User: The target is an ABM domain-containing protein from Chloroflexota.

Target sequence: MPQINVLFRVKVKAGREDEFYKLAGEMGRSTRAEDEGCITFTYHRHTRDPNDFFLYEQWRDREALQAHLDRLKEVYGPVSEGDFLPASLMDFWDDVQVDMYNVVD

Starting nanobody, numbered sequentially: QVQLVESGGGSVQAGGSLRLSCAASGRTDDILVMAWFRQAPGKERENVAVIFAFTGSTYYAESVKGRFTISRDNAKNTVYLQMNSLKPEDTAVYYCAAQSNAVFGSYPASTFRYWGQGTQVTVSS

Here is the predicted structure of the unmutated complex.
């Protein structure tokens, strides 16, 4: 199975930016420490726009990413109909975009 | 590139059932979203159902909720649409679609890059 490389971009709801900043740091540390097959998992906040974040993540294979997503449901609760991440996380964001990439080396 | 091939269309009496299949081939490992759309004569192509490949989460248009079920068989790279309690207004060409990105809030046809050729579903009174 090929390595999975994901760019995850979000716009955080007004008034929730600092709360999400703290959570994003905690998630990054937990994911890198606990999730087997995590190669890269780091949130970044835009230097000027405090609601603008992206997460760059890399996983050894599809199974590693799936296990991470399953653990998110255990930690953050259920996924609502029509969403792909737990409702408690989705509630932070006005906009979510996900794209996949191949490494260029 | 991804190729999508639909099958299972046909004619059925109102109240009947049909099961559509969409076989995906090519570079399928990075597909995030698969969906069914439909287009009735003289109308715009509309989203019917969506499935997220990694989580299995689903979305349904209100007009089909409770009657249609989207599902995926990962071993065969195949997505299904089980259509029950069919009505004449379900008559349309049904299209399978796929994309490697996801944008929440809506699933307009313009955001999907890969399309099948369509399969006709006709529901008579």
């Amino acid at each position: 199975m090929p390595q999975i490389n994901v760019l995850f971009r979000v716009k955080v709801k007004a008034g929730r930016e600092d709360e999400f900043y703290k959570l994003a740091g905690e998630m990054g540390r937990s994911t890198r420490a606990e999730d087997e097959g995590c190669i890269t998992f780091t949130y970044h906040r835009h230097t000027r726009d405090p609601n603008d974040f992206f997460l760059y993540e890399q996983w050894r294979d599809r199974e590693a990413l799936q296990a991470h997503l399953d653990r998110l449901k255990e930690v953050y609760g259920p996924v609502s109909e029509g969403d792909f991440l737990p409702a408690s996380l989705m509630d932070f964001w006005d906009d979510v975009q996900v794209d996949m990439y191949n490494v260029v080396d | 590139q991804v190729q999508l091939v639909e099958s299972g269309g046909g004619s059925v009496q109102a109240g009947g059932s049909l099961r559509l299949s969409c076989a995906a081939s090519g570079r399928t490992d990075d597909i995030l979203v698969m969906a069914w759309f439909r287009q009735a004569p003289g109308k715009e192509r509309e989203n019917v159902a969506v499935i997220f490949a990694f989580t299995g989460s689903t979305y349904y248009a209100e007009s089909v909720k409770g009657r249609f079920t989207i599902s995926r068989d990962n071993a065969k790279n195949t997505v299904y649409l089980q259509m029950n309690s069919l009505k004449p207004e379900d008559t349309a060409v049904y299209y399978c679609a796929a994309q490697s990105n996801a944008v929440f809030g809506s699933y307009p046809a313009s955001t999907f890059r890969y399309w099948g050729q369509g399969t006709q579903v006709t529901v008579s009174s």

Expert: All structures and binding effects here are computed predictions, not measurements.

User: What do the binder substitutions p.Thr55Tyr, p.Ala102Ile and p.Ser106Asn do?

Expert: They are predicted to strengthen binding, making this mutant the incumbent. In CDR2, Tyr55 adds target Leu85 to threonine's contacts with Leu69 and Phe84. In CDR3, Ile102 keeps the backbone hydrogen bond to target Val98 and now packs against Val98 and Phe84. Asn106 has no lasting contact. Extra hydrophobic packing may outweigh hydrogen bonds lost elsewhere, but no substitution is isolated.

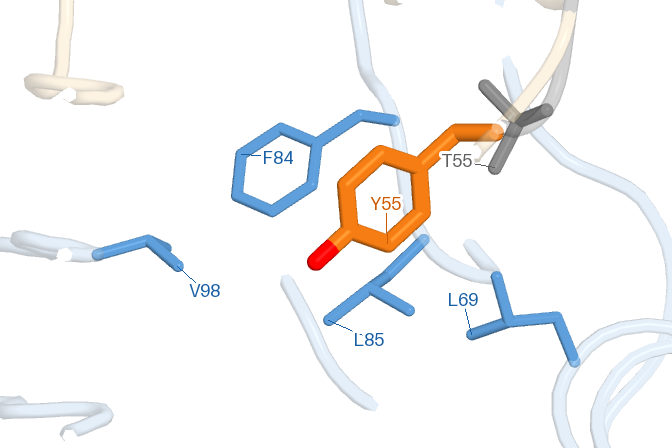
Binder p.Thr55Tyr near target Leu69, Phe84 and Leu85, with the old side chain gray, the new orange and target residues blue. Here and below, any dashes link polar atoms that lie close in one sampled model; the discussion ignores those that don't recur across predictions.

User: What about p.Ile102Trp?

Expert: It is predicted to weaken binding, so Ile102 stays. The mutant cannot be placed reliably on the target, perhaps because tryptophan is too bulky for isoleucine's spot against Phe84 and Val98.

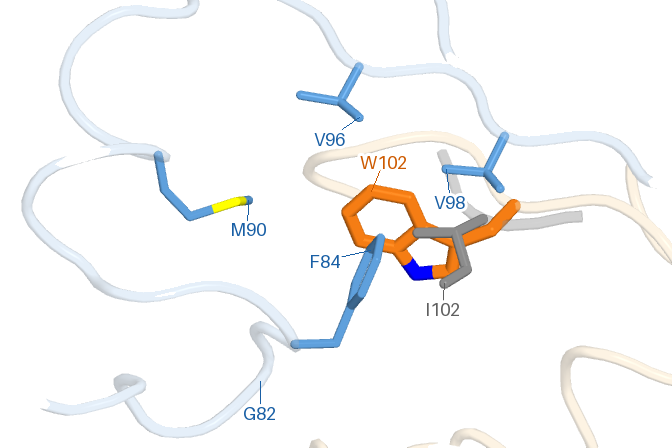
p.Ile102Trp near target Phe84, Met90 and Val98.

User: And p.Phe54Met with p.Phe104Met?

Expert: This pair is predicted to boost binding and is carried forward. Position 54 trades target Met1, Arg62, Leu65 and Met100 for Leu69 and Leu85. Met104 loses Met90 and Asp94 but retains Asp95 and the backbone bond to Val96. Flexible methionines may fit more easily than rigid rings, though either could be responsible.

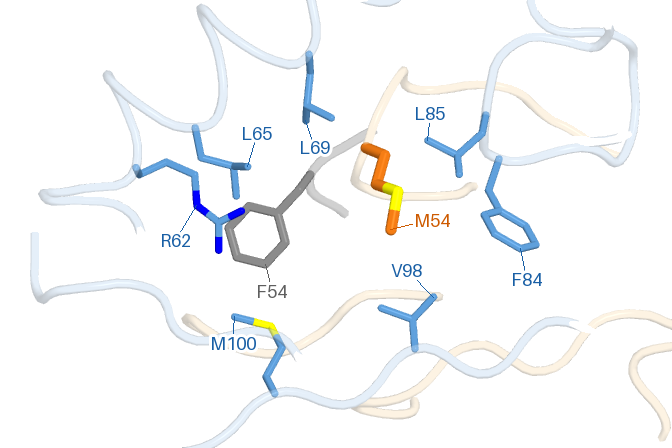
p.Phe54Met near target Leu65, Leu69 and Leu85.

User: How does p.Tyr55Phe with p.Ser57Ala fare?

Expert: Predicted binding diminishes, and the incumbent stands. Removing both hydroxyls costs Tyr55's hydrogen bond to the target's Leu69 backbone and Ser57's to the Asp83 backbone. Phe55 also covers less surface, despite a new backbone bond to Lys73.

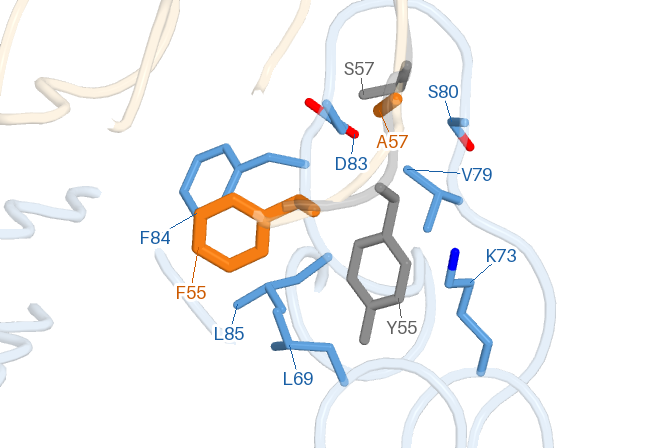
p.Tyr55Phe and p.Ser57Ala near target Leu69, Asp83 and Phe84.

User: What if those positions take p.Tyr55Arg and p.Ser57Thr?

Expert: The mutant is predicted to weaken binding and is dropped. Arg55 leaves the target's hydrophobic Leu69 and Phe84 for a salt bridge with Asp70, while Thr57 adds hydrogen bonds to the Ser80 and Gly82 backbone. These polar gains apparently cannot replace the lost packing.

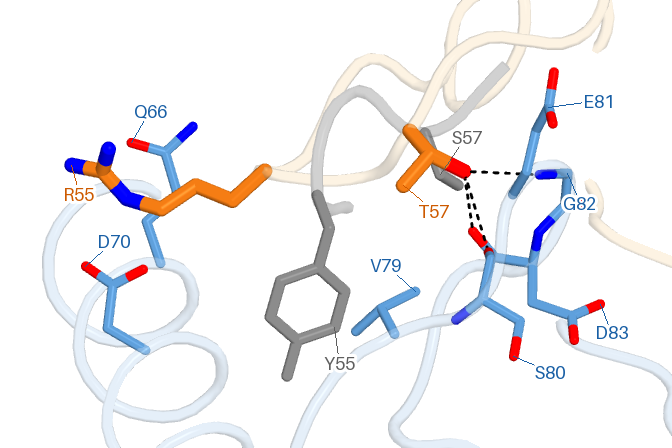
p.Tyr55Arg and p.Ser57Thr near target Asp70, Ser80 and Gly82.

User: And p.Tyr55Val alone?

Expert: It is predicted to strengthen binding and joins the incumbent. Valine gives up tyrosine's hydrogen bond and wider reach, keeping target Leu69 and Phe84. Meanwhile, binder Asp29 reaches target Pro2, Met54 reaches Leu65, and the Ile31 backbone bonds to Arg62. A compact hydrophobic group may let neighboring loops settle closer.

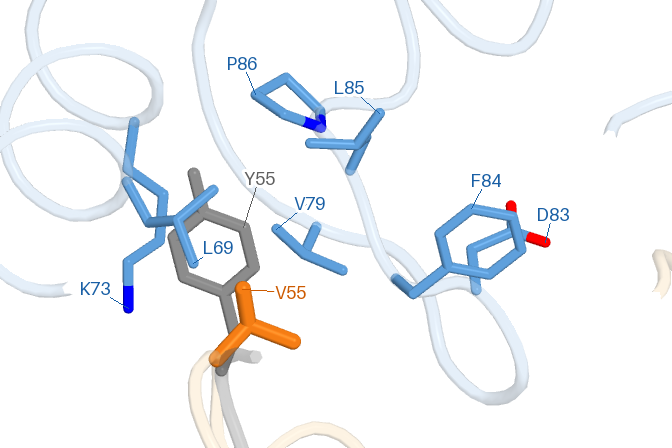
p.Tyr55Val near target Leu69, Lys73 and Phe84.

User: What happens with p.Asp30Lys, p.Phe52Ser and p.Val103Glu?

Expert: They are predicted to diminish binding sharply and are discarded. Lys30 gains contacts with target Met100 and Asn102, and position 103 still only grazes the target. Ser52, however, loses phenylalanine's packing along the target's Gly82–Phe84 loop, a plausible but unisolated cause.

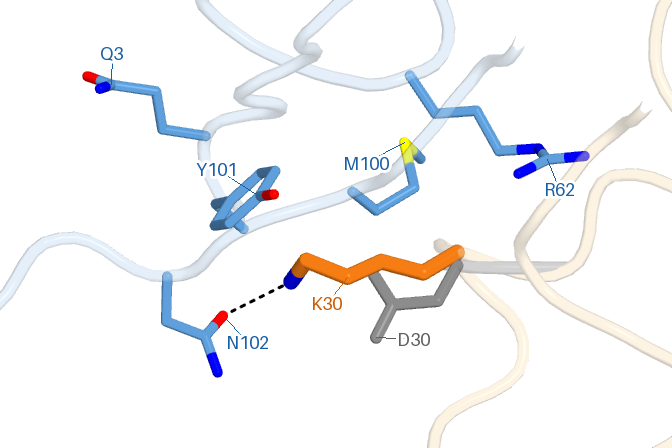
p.Asp30Lys near target Arg62, Met100 and Asn102.

User: How about p.Ala53Trp with p.Thr58Met?

Expert: Weaker binding is predicted, so neither is kept. Trp53, like alanine, only brushes target Arg62, and Met58 preserves the backbone bond to Gly82. The added bulk gains no packing, and binder Met104 loses the contact it has with target Met90 in the incumbent.

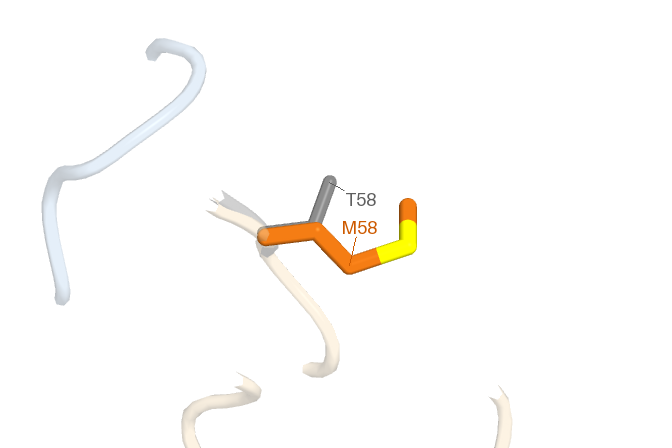
p.Thr58Met, with no target residue close enough to draw.

User: Does p.Arg27Lys matter?

Expert: Predicted binding is essentially unchanged, and Arg27 stays. This CDR1 arginine only skims target Asn102, and lysine makes no persistent contact. Binder Met104 again loses target Met90, suggesting that contact is dispensable.

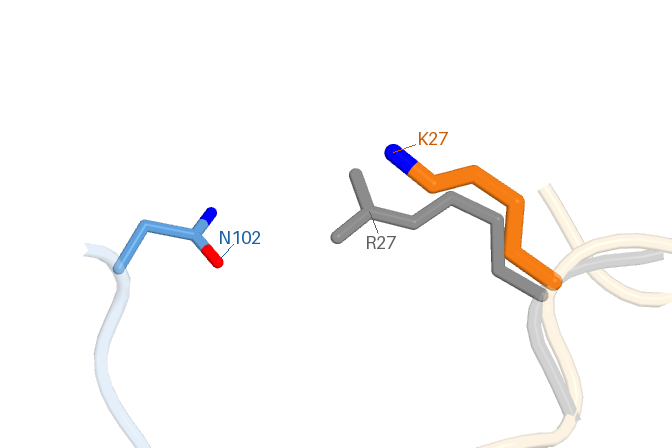
p.Arg27Lys near target Asn102.

User: What about p.Met54Gly with p.Thr58Phe?

Expert: The pair is predicted to weaken binding greatly and is rejected. Backbone bonds to target Gln66 and Gly82 survive, but glycine erases Met54's packing along the helix at Arg62, Leu65, Gln66 and Leu69. That loss probably matters, although Phe58 may contribute.

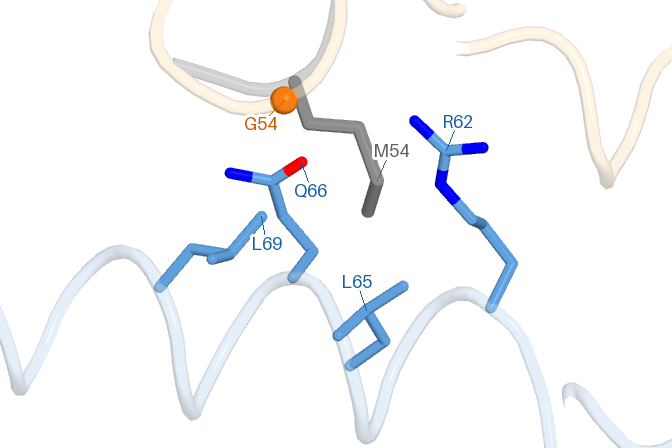
p.Met54Gly near target Arg62, Leu65, Gln66 and Leu69.

User: And p.Leu32Ile, p.Phe52Tyr and p.Asn101Leu?

Expert: Predicted binding diminishes steeply, so the incumbent remains. Ile32 and Leu101 retain their predecessors' contacts with target Met100 and Asp99, respectively. Tyr52 keeps Asp83 and Phe84 but loses Gly82. Its hydroxyl may fit poorly, though such small contact changes hardly explain the drop.

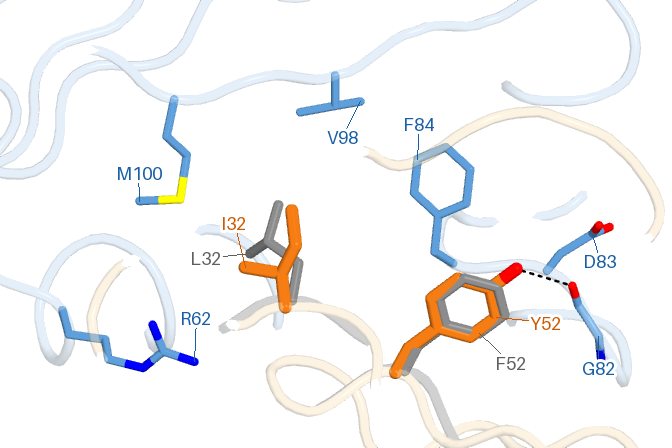
p.Phe52Tyr and p.Leu32Ile near target Gly82, Phe84 and Met100.

User: What does p.Phe52Leu do by itself?

Expert: It is predicted to weaken binding severely, and Phe52 stays. Leucine also loses target Gly82, and binder Val55 slips off target Leu69, despite extra hydrogen bonds from binder Ser57. Phenylalanine's flat, unsubstituted ring seems particularly suited to this loop.

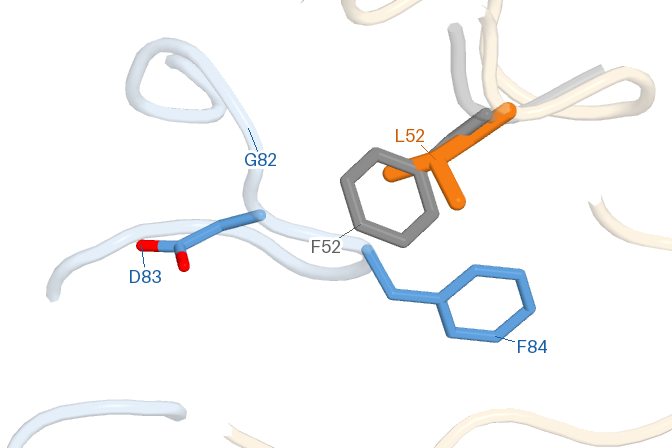
p.Phe52Leu near target Gly82, Asp83 and Phe84.

User: How about p.Ser100Pro with p.Ile102Tyr?

Expert: They are predicted to diminish binding and are left behind. Pro100 loses serine's faint contact with target Met100, while Tyr102 adds Val96 to isoleucine's contacts. Elsewhere, binder Ile31 and Val55 lose target Arg62 and Leu69, respectively. Either the aromatic bulk or proline's rigidity could shift the fit.

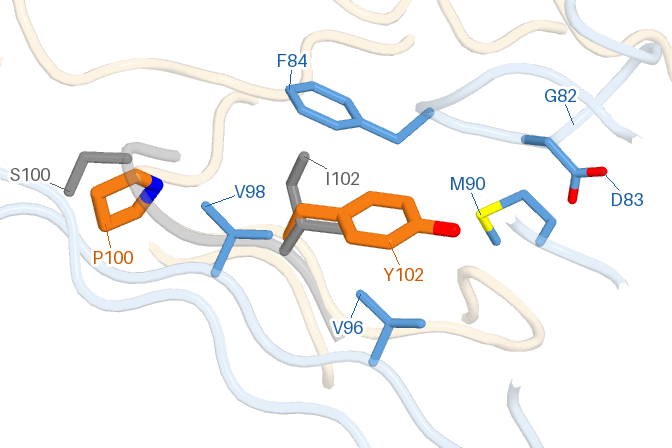
p.Ile102Tyr and p.Ser100Pro near target Phe84, Val96 and Val98.

User: And p.Asn101Lys?

Expert: It leaves predicted binding about level, so Asn101 remains. Lysine rests against target Asp99 as asparagine does, without forming a salt bridge despite the opposite charges.

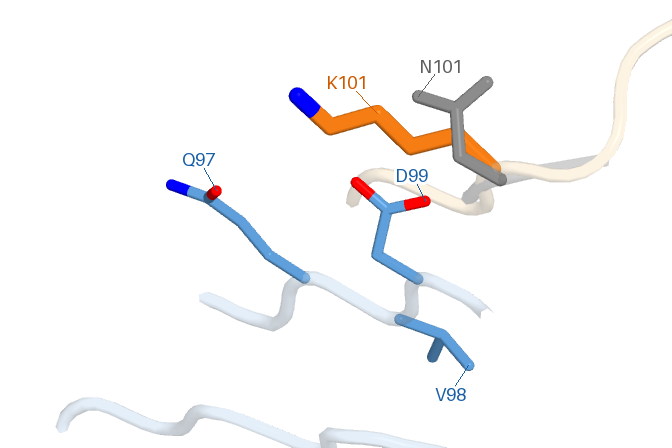
p.Asn101Lys near target Gln97, Val98 and Asp99.

User: What about p.Asp29Glu with p.Val55Thr?

Expert: Much weaker binding is predicted, and both are dropped. Glu29 keeps the backbone bond to target Arg62 but loses Pro2. Thr55 holds Leu69 but loses Phe84. Replacing valine's methyl with a hydroxyl probably suits this hydrophobic patch poorly, but the two effects cannot be separated.

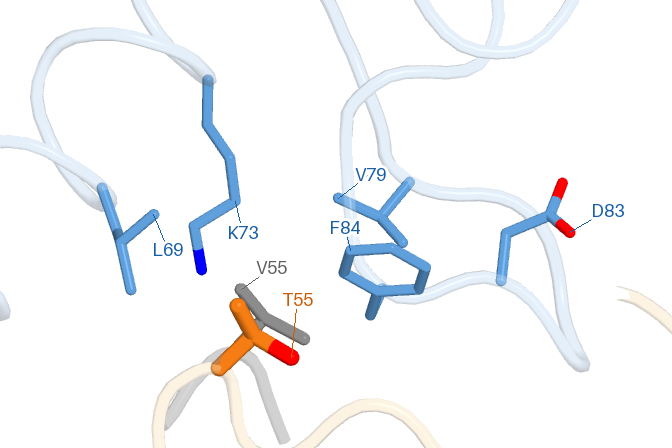
p.Val55Thr near target Leu69, Val79 and Phe84.

User: And p.Ala53Val with p.Gly105Arg?

Expert: This mutant is predicted to boost binding and becomes the incumbent. Val53 still makes only glancing contact with target Arg62. Arg105 forms a salt bridge with target Asp83, where glycine had no stable contact. That bridge is the likelier explanation, though neither substitution appears alone.

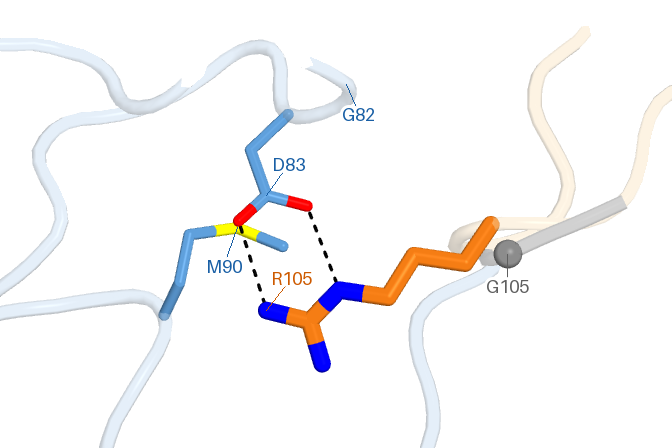
p.Gly105Arg near target Gly82, Asp83 and Met90.

User: Which design is best overall?

Expert: That last mutant, predicted to bind far more strongly than the start, with a confidently modelled interface. It carries p.Ala53Val, p.Phe54Met, p.Thr55Val, p.Ala102Ile, p.Phe104Met, p.Gly105Arg and p.Ser106Asn.

Its sequence is: QVQLVESGGGSVQAGGSLRLSCAASGRTDDILVMAWFRQAPGKERENVAVIFVMVGSTYYAESVKGRFTISRDNAKNTVYLQMNSLKPEDTAVYYCAAQSNIVMRNYPASTFRYWGQGTQVTVSS

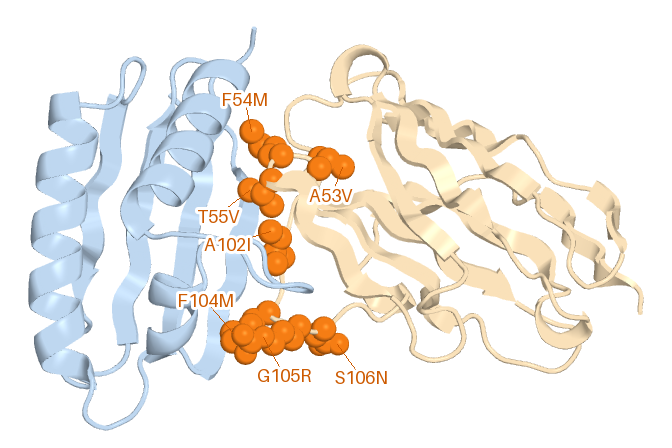
The final complex, with the target pale blue, the binder pale orange and side chains that differ from the start as orange spheres.

User: What does this target want from a binder?

Expert: The predictions favor well-fitted hydrophobic groups around target Leu69 and Phe84: phenylalanine at binder position 52, flexible methionine at 54, compact valine at 55 and isoleucine at 102. Binder Ile102 and Met104 also form backbone bonds to the target strand at Val98 and Val96. Binder Ser57 and Thr58 hydrogen-bond to the target's Gly82–Asp83 backbone, and arginine at 105 complements Asp83.

They disfavor replacing Phe52 or putting large aromatics at 102. On evidence from combined substitutions, they also disfavor glycine at 54, arginine or threonine at 55, and much added bulk at 53 and 58. Extra polar contacts appear to help when they accompany the hydrophobic packing, but not when they displace it.